The target is methionine–tRNA ligase from the Microgenomates group, or possibly one domain of it. Its binding site combines strands rich in hydrophobic side chains with loops that carry charges.

Target sequence: MKKDPITFDQFTALDIRVGYIVDCQRVEGSEKLLLSTVDLGADYGTVTILSGIGPWFGPADLKGKKTAFLANLAPRPMMGHISQGMMLLVDAEDDTGKPLIMDLPSDSIPGQILR

Starting antibody Fv: VH: QVQLPESGPRLVKPSETLSLTCSVSGESSIYDFFEDTWIRQHPGKGLEWIGNISDEGNTNYSPSLKTRLTISIDTSKNQFYLRLNSATAADTAVYYCARGPVNFDKRNSDNAVKDVWGQGTTVTVSS VL: DIVMTQSPLSLPVTPGEPASISCRSSQSLVYSPGFSFLDWYLQKPGQSPQLLIYLSSYRASGVPDRFSGSGSGTYFTLKISRVEAEDVGVYYCMQTIQPPYTFGQGTKVEIK

Modelled complex:
Amino acid sequence: MKKDPITFDQFTALDIRVGYIVDCQRVEGSEKLLLSTVDLGADYGTVTILSGIGPWFGPADLKGKKTAFLANLAPRPMMGHISQGMMLLVDAEDDTGKPLIMDLPSDSIPGQILR
Amino acid sequence: QVQLPESGPRLVKPSETLSLTCSVSGESSIYDFFEDTWIRQHPGKGLEWIGNISDEGNTNYSPSLKTRLTISIDTSKNQFYLRLNSATAADTAVYYCARGPVNFDKRNSDNAVKDVWGQGTTVTVSS
Amino acid sequence: DIVMTQSPLSLPVTPGEPASISCRSSQSLVYSPGFSFLDWYLQKPGQSPQLLIYLSSYRASGVPDRFSGSGSGTYFTLKISRVEAEDVGVYYCMQTIQPPYTFGQGTKVEIK
């Protein structure tokens, strides 16, 4: 379904940027949650981000990847951890489908803005 | 409309088991990742946390109730449950269930921070 | 258990005036990566509680911007910049750093 139109000001409120996954671990007691330590560039530094992709990915699949993140999402506590942003994923059409992690060009640098 | 109605017997005899069901519906039922909580409020008193359960069944119990307390969940029915054995008059309270405040949809961490509470149900423990 | 202590316990207000409620914890509520695990709830008369503030200073969805939270560690403040009639009720702070999660005693806000 197509979403309603937005204004350019609404889009520019989003801080979408390159992040490098420095480390990743499974959340204790959870089959669903992965906790990533993500380098979002000099101004954000290194933050923690929770992603519900544990059923399809392990920590080794994420560590070392560069992909896109929404950086300015308000922090959210879950399972004793804090998510300080959101990984942008290619979502499957149904609830059981594996999401896809976007690849970014090898010359991209953590903290570069997607616009 | 009430999205988390609590149900169960309102009158419980001493030594019997207090059992409540929280039924989740509407937009509160769409999350893949959530924590569900039981909270009670004694007459004229403040709020007391009883315990919680995650969508994956991980529980935390108030130590004062732990030996009598079971919290369980049935995600296929969108229900979670409170069972408190060996009830006493001290268990008389309004019991609330709640989902949230942090919920995750599907496979990613995108969510709003909001809680949803049941309307509360008064349970009286009396002979 | 972490003891949460609120002050004042009763707060009569005039609509349009500011209000301030404090909450003190017996232990630090700061946990990795540096956030304070302190929430504020409002229970309006005859209603269920509702979340106002989480992680000390972040407003929950739909909460008016006249509500603000501040503080870190062991001392926290909820402020209402201009009290409205619908803001009456009992306000609770709650720590969520470790089970058992514990509430303050409550602060009853009512119109003079």
């Amino acid at each position: 379904m197509k979403k309603d139109p937005i204004t350019f000001d609404q889009f520019t409120a989003l801080d979408i940027r390159v992040g490098y996954i420095v480390d990743c671990q499974r959340v204790e007691g959870s089959e669903k949650l992965l906790l990533s330590t993500v380098d979002l560039g000099a101004d954000y530094g290194t933050v923690t981000i929770l992603s519900g992709i544990g059923p399809w990915f392990g920590p080794a699949d994420l560590k070392g990847k560069k992909t896109a993140f929404l950086a300015n999402l308000a922090p959210r506590p879950m399972m004793g951890h804090i998510s300080q942003g959101m990984m942008l994923l290619v979502d499957a059409e149904d609830d059981t489908g594996k999401p896809l992690i976007m690849d970014l060009p090898s010359d991209s640098i953590p903290g570069q803005i997607l616009r | 409309q009430v999205q988390l109605p609590e149900s169960g017997p309102r009158l419980v005899k001493p030594s019997e088991t207090l059992s409540l069901t929280c039924s989740v519906s509407g937009e509160s039922s769409i999350y893949d990742f959530f924590e569900d909580t039981w909270i009670r409020q004694h007459p004229g008193k403040g709020l007391e946390w009883i315990g919680n359960i995650s969508d994956e069944g991980n529980t935390n119990y108030s130590p004062s109730l732990k030996t009598r307390l079971t919290i369980s969940i049935d995600t296929s029915k969108n229900q979670f449950y409170l069972r408190l054995n060996s009830a006493t008059a001290a268990d008389t309270a309004v019991y609330y269930c709640a989902r949230g405040p942090v919920n995750f949809d599907k496979r990613n961490s995108d969510n709003a921070v909001k809680d949803v509470w049941g309307q509360g149900t008064t349970v009286t423990v009396s002979s | 258990d972490i003891v949460m202590t609120q002050s004042p316990l009763s707060l009569p207000v005039t609509p349009g005036e500011p209000a301030s409620i404090s909450c003190r914890s017996s232990q630090s509520l700061v946990y990795s990566p540096g956030f304070s695990f302190l929430d504020w709830y409002l229970q309006k008369p005859g209603q269920s509680p509702q979340l106002l503030i989480y992680l000390s200073s972040y407003r929950a969805s739909g909460v008016p911007d006249r509500f603000s939270g501040s503080g870190s560690g062991t001392y926290f403040t909820l402020k209402i910049s201009r009290v409205e009639a619908e803001d009456v009720g009992v306000y609770y702070c709650m720590q969520t750093i470790q089970p058992p999660y514990t509430f303050g005693q409550g602060t009853k806000v009512e119109i003079k």

Binder residues carry H: for heavy or L: for light, numbered sequentially along each chain; target residues have no prefix. Initially, the heavy chain meets the loop from Gly29 to Leu33, while the light chain lies against Pro75, Pro77 and Ile82. All structures and binding effects here come from computation rather than experiment.

## Variant 1

What happens when we mutate H:glycine 100 to tyrosine and L:phenylalanine 37 to tryptophan?

Prediction: The pair is advantageous and becomes the running best. In CDR-L1, phenylalanine touched only Ile82, whereas the broader tryptophan also reaches Pro77, Gly80 and His81. H:Tyr100 in CDR-H3 makes no stable contact, but the backbone of neighbouring H:Pro101 gains a hydrogen bond to Arg76. Wider packing and a reshaped loop may both contribute.

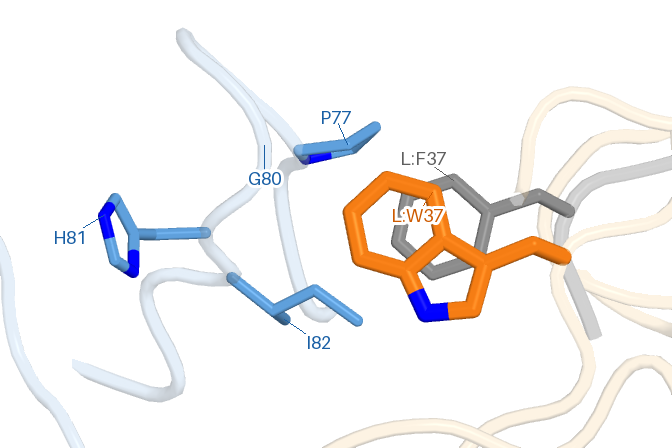
L:phenylalanine 37 (gray) to tryptophan (orange), with target Pro77, Gly80, His81 and Ile82 in blue. In every panel, a dashed line is a polar contact in that particular model; the description keeps to bonds found in a majority of the models.

## Variant 2

What if we return L:tryptophan 37 to phenylalanine and change H:aspartate 105 to asparagine?

Prediction: This is damaging, so the running best stands. Position H:105 in CDR-H3 rests against Met86 either way, but the smaller ring at L:37 retreats to Ile82 alone. That lost packing is the likelier cause.

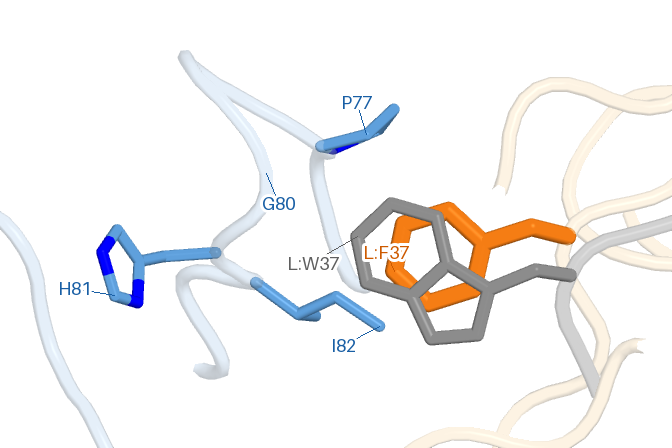
L:tryptophan 37 to phenylalanine, beside target Pro77, Gly80, His81 and Ile82.

## Variant 3

How does the binder respond to H:lysine 106 to alanine with L:phenylalanine 35 to tyrosine?

Prediction: The mutations are tolerated, with no clear gain, and are not kept. In CDR-L1, tyrosine preserves the ring's packing against Pro75, Ile82 and Gln84 and adds a hydrogen bond to Gln84. In CDR-H3, lysine only grazed Asp91, and alanine meets Met86 instead. A new hydrogen bond may earn little when it replaces bonds to water.

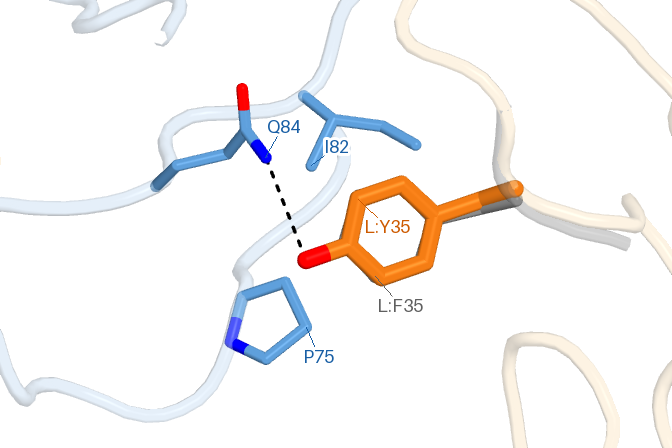
L:phenylalanine 35 to tyrosine, with target Pro75, Ile82 and Gln84.

## Variant 4

What should we expect from H:serine 54 to isoleucine plus L:tryptophan 37 to tyrosine?

Prediction: This variant is severely damaging and is dropped. Tyrosine retains Ile82 and hydrogen-bonds to the Gly80 backbone, but gives up Pro77 and His81. In CDR-H2, isoleucine presses against Met79, which serine only brushed, while H:Asn58 loses that contact. A polar bond may be a poor substitute for tryptophan's surface, though crowding by isoleucine could also matter.

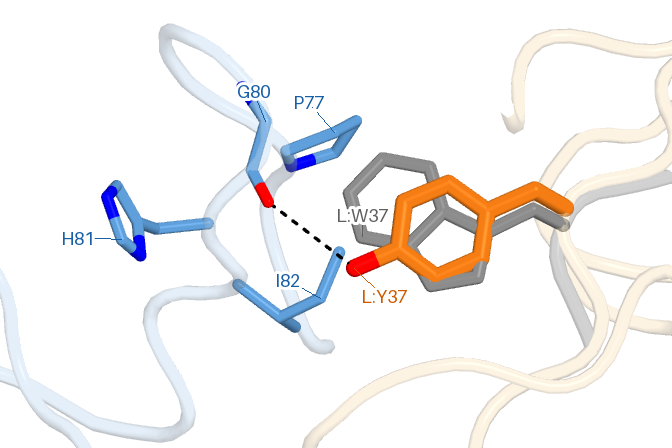
L:tryptophan 37 to tyrosine, near target Pro77, Gly80, His81 and Ile82.

## Variant 5

Within CDR-H3, what follows from H:asparagine 111 to glutamate and H:valine 113 to tryptophan?

Prediction: Together they are tolerated, leaving the running best unchanged. The asparagine's backbone hydrogen-bonded to Arg76 and the valine lay against it; neither replacement holds a steady contact. Those interactions may be dispensable, or offset by new packing from H:Phe33 and H:Glu35.

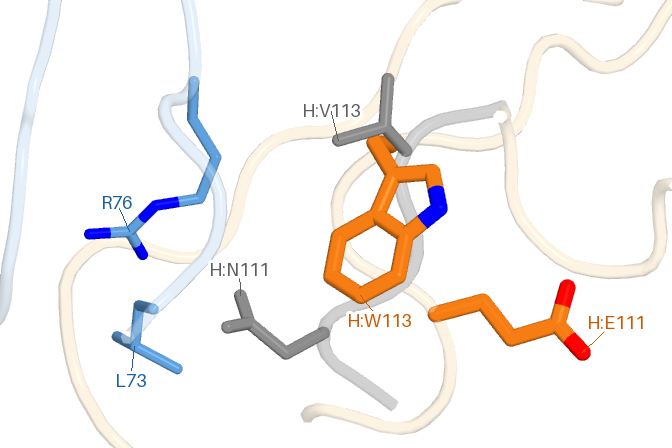
H:valine 113 to tryptophan and H:asparagine 111 to glutamate, with target Leu73 and Arg76.

## Variant 6

Where do H:aspartate 55 to glutamate and H:asparagine 111 to threonine take us?

Prediction: The effect is neutral, and neither is carried forward. In CDR-H2, glutamate keeps aspartate's salt bridge to Lys32 and adds packing against it, suggesting that either acid can serve. Threonine loses the backbone bond to Arg76 and only skims that residue and Leu73.

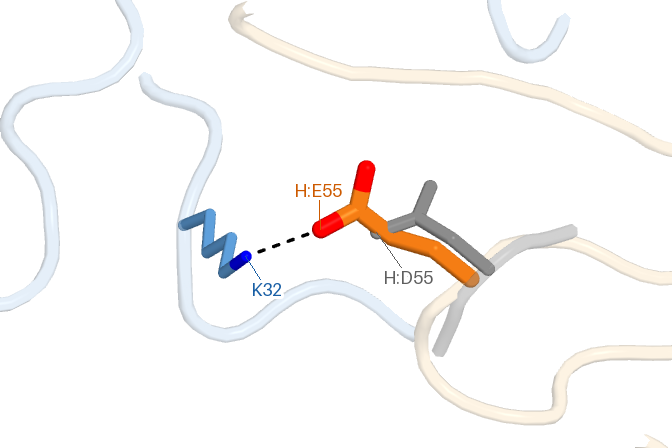
H:aspartate 55 to glutamate, beside target Lys32.

## Variant 7

What about H:aspartate 55 to glutamine, paired with H:valine 113 to tryptophan?

Prediction: The combination is damaging and is set aside. Uncharged glutamine forms no salt bridge and scarcely reaches Lys32. Tryptophan keeps valine's contact with Arg76 and adds Met78, although other CDR-H3 contacts with Arg76 disappear. Since this tryptophan was tolerated in variant 5, the missing charge is the stronger suspect.

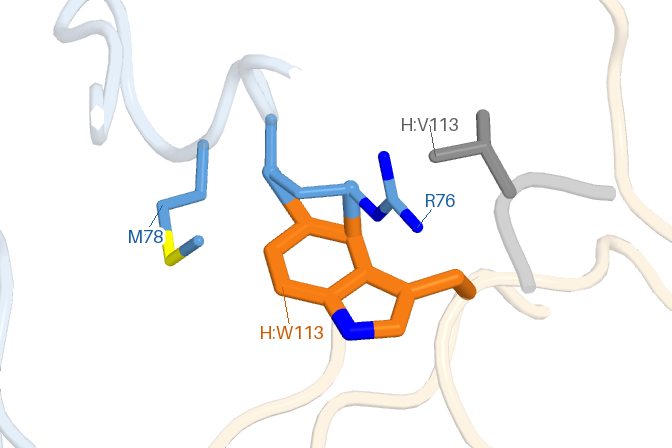
H:valine 113 to tryptophan, with target Arg76 and Met78.

## Variant 8

How do H:asparagine 58 to threonine and H:phenylalanine 104 to valine fare?

Prediction: They are advantageous, and both join the running best. In CDR-H2, threonine keeps asparagine's contact with Met79, and also touches Gly29 and hydrogen-bonds to its backbone. In CDR-H3, phenylalanine lay against Leu33, Gly52 and Met78; valine sits among Leu33, Leu50 and Ser51. A branched aliphatic group plausibly suits those leucines, but the two mutations' contributions cannot be separated.

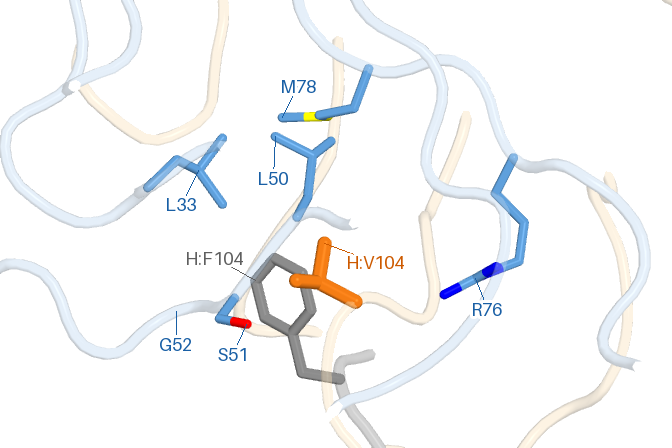
H:phenylalanine 104 to valine, among target Leu33, Leu50, Ser51, Gly52 and Met78.

## Variant 9

What comes of changing H:aspartate 32 to glutamate and L:proline 33 to glutamine?

Prediction: The pair is tolerated but not adopted. Position H:32 in CDR-H1 bonds to Lys32 through its backbone, which either acid supplies. In CDR-L1, glutamine exchanges proline's contact with Ile82 for one with Thr48, apparently an even trade.

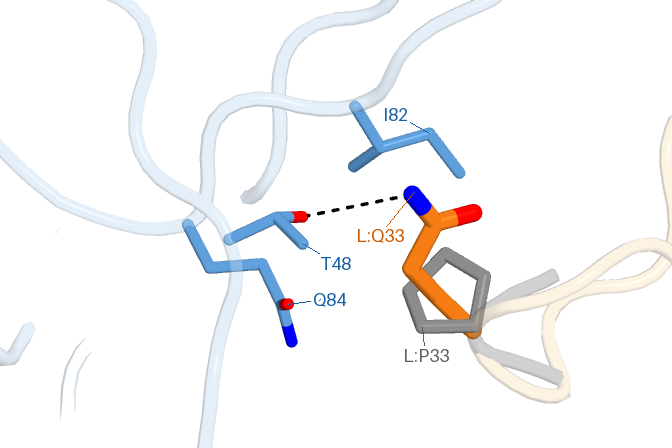
L:proline 33 to glutamine, with target Thr48, Ile82 and Gln84.

## Variant 10

Suppose we mutate H:aspartate 105 to asparagine and H:arginine 107 to leucine: what then?

Prediction: Little changes, and the running best stays. Asparagine maintains aspartate's hydrogen bond to the Gly52 backbone, so that bond seems not to need a charge. Further along CDR-H3, leucine finds Met86 where arginine had no lasting partner, without evident net benefit.

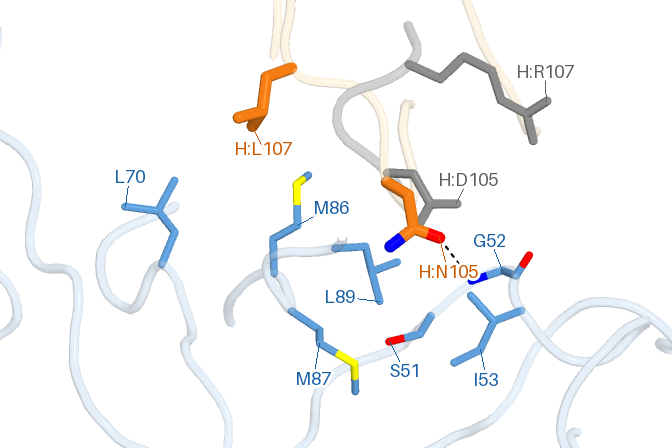
H:aspartate 105 to asparagine and H:arginine 107 to leucine, with target residues including Gly52 and Met86.

## Variant 11

On the light chain, what is the effect of L:phenylalanine 35 to leucine and L:tyrosine 58 to methionine?

Prediction: It is strongly damaging, and both are discarded. Leucine holds Ile82 but loses the ring's contacts with Pro75 and Gln84. In CDR-L2, methionine keeps tyrosine's contact with Pro75 and adds Ala74. Aromatic faces pack well against proline, so removing both rings from around Pro75 may explain the cost.

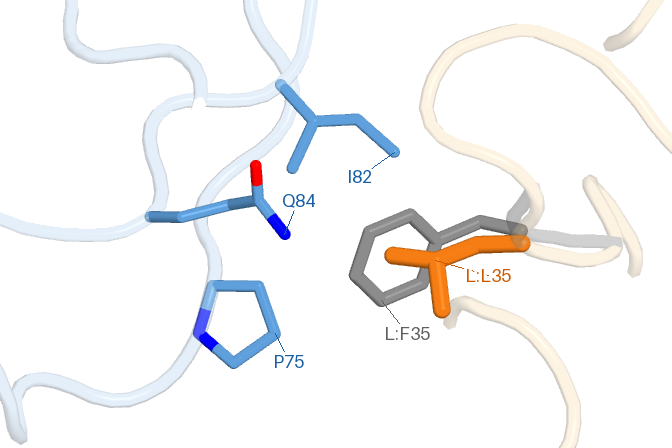
L:phenylalanine 35 to leucine, beside target Pro75, Ile82 and Gln84.

## Variant 12

What do H:glutamate 56 to arginine and H:lysine 106 to arginine do?

Prediction: The pair is highly damaging and goes no further. In CDR-H2, glutamate hydrogen-bonded to Ser30 and the backbones of Glu31 and Lys32; arginine merely leans on Glu31. Those bonds probably outweigh any repulsion between the two glutamates. Meanwhile, H:106 loses the salt bridge it makes with Asp91 in the running best and puts its positive charge near Arg76. Either change could be costly.

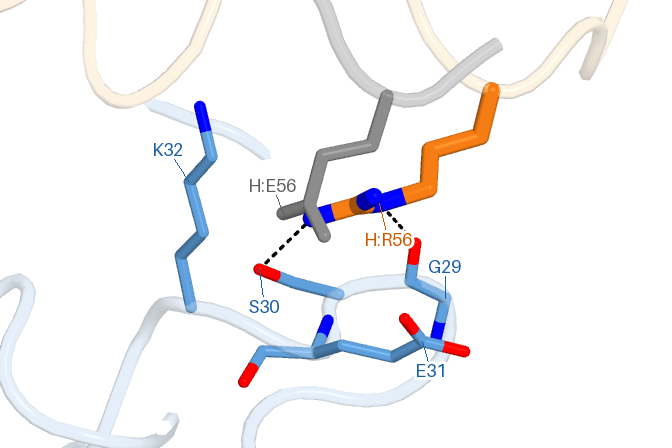
H:glutamate 56 to arginine, with target Gly29, Ser30, Glu31 and Lys32.

## Variant 13

How would you judge H:valine 104 to isoleucine together with L:proline 33 to isoleucine?

Prediction: This variant is tolerated, without displacing the running best. H:Ile104 keeps valine's partners, adds Lys32 and Gly52, and bonds to Arg76 through its own backbone. L:Ile33 loses proline's contact with Ile82. The gains and losses may cancel, or each may matter little.

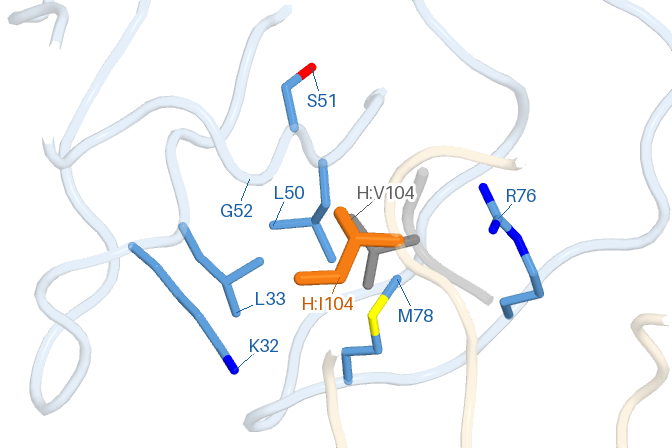
H:valine 104 to isoleucine, among target Lys32, Leu33, Leu50, Ser51, Gly52 and Arg76.

## Variant 14

What results from H:threonine 58 to serine and H:aspartate 105 to asparagine?

Prediction: The outcome is damaging, so neither is kept. Serine still touches Gly29 but loses the hydrogen bond and the contact with Met79; threonine's methyl group may provide packing and orient the hydroxyl. Asparagine, unlike in variant 10, loses the bond to Gly52, so it may share the blame.

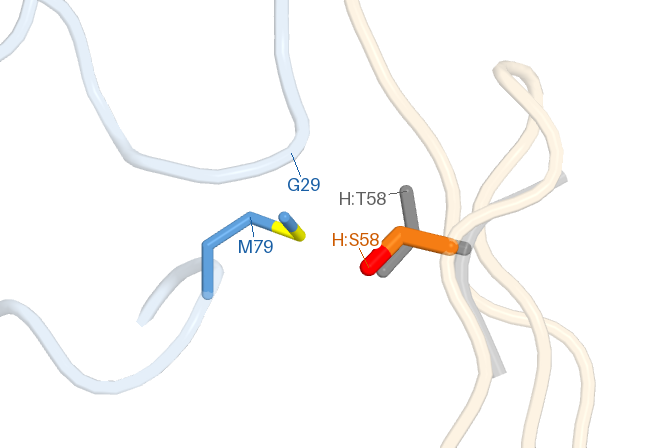
H:threonine 58 to serine, with target Gly29 and Met79.

## What this target wants

The overall best is variant 8, carrying H:Thr58, H:Tyr100, H:Val104 and L:Trp37. It is predicted to be strongly advantageous over the start, and its interface is modelled with confidence.

Final sequence: VH: QVQLPESGPRLVKPSETLSLTCSVSGESSIYDFFEDTWIRQHPGKGLEWIGNISDEGTTNYSPSLKTRLTISIDTSKNQFYLRLNSATAADTAVYYCARYPVNVDKRNSDNAVKDVWGQGTTVTVSS VL: DIVMTQSPLSLPVTPGEPASISCRSSQSLVYSPGFSWLDWYLQKPGQSPQLLIYLSSYRASGVPDRFSGSGSGTYFTLKISRVEAEDVGVYYCMQTIQPPYTFGQGTKVEIK

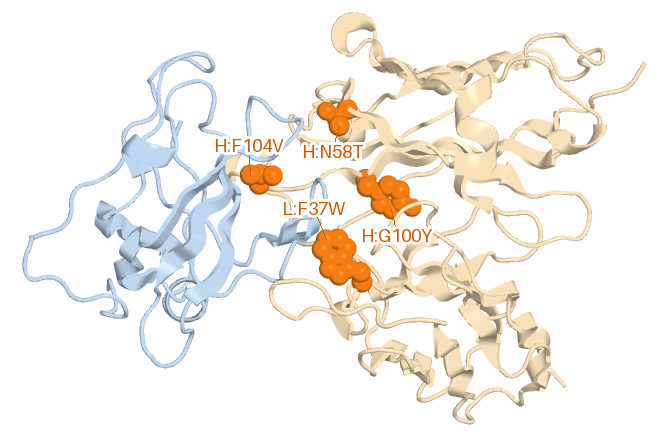
The final complex, with the target pale blue, the binder pale orange and side chains that differ from the start as orange spheres.

On the light chain, the predictions favor broad aromatic surfaces against the stretch from Pro75 to Gln84: tryptophan at L:37, phenylalanine or tyrosine at L:35, and the tyrosine retained at L:58. On the heavy chain, they favor an acid at H:55 for Lys32, glutamate at H:56 for Ser30 and the adjoining backbone, threonine at H:58 between Gly29 and Met79, and valine or isoleucine at H:104 against Leu33 and Leu50. H:Tyr100 may help indirectly, while L:33 and H:111 appear permissive.

Because the mutations came in pairs, these individual preferences remain inferences. The predictions argue against shrinking the light chain's aromatic side chains, neutralizing H:55, reversing the charge at H:56 or trimming H:Thr58.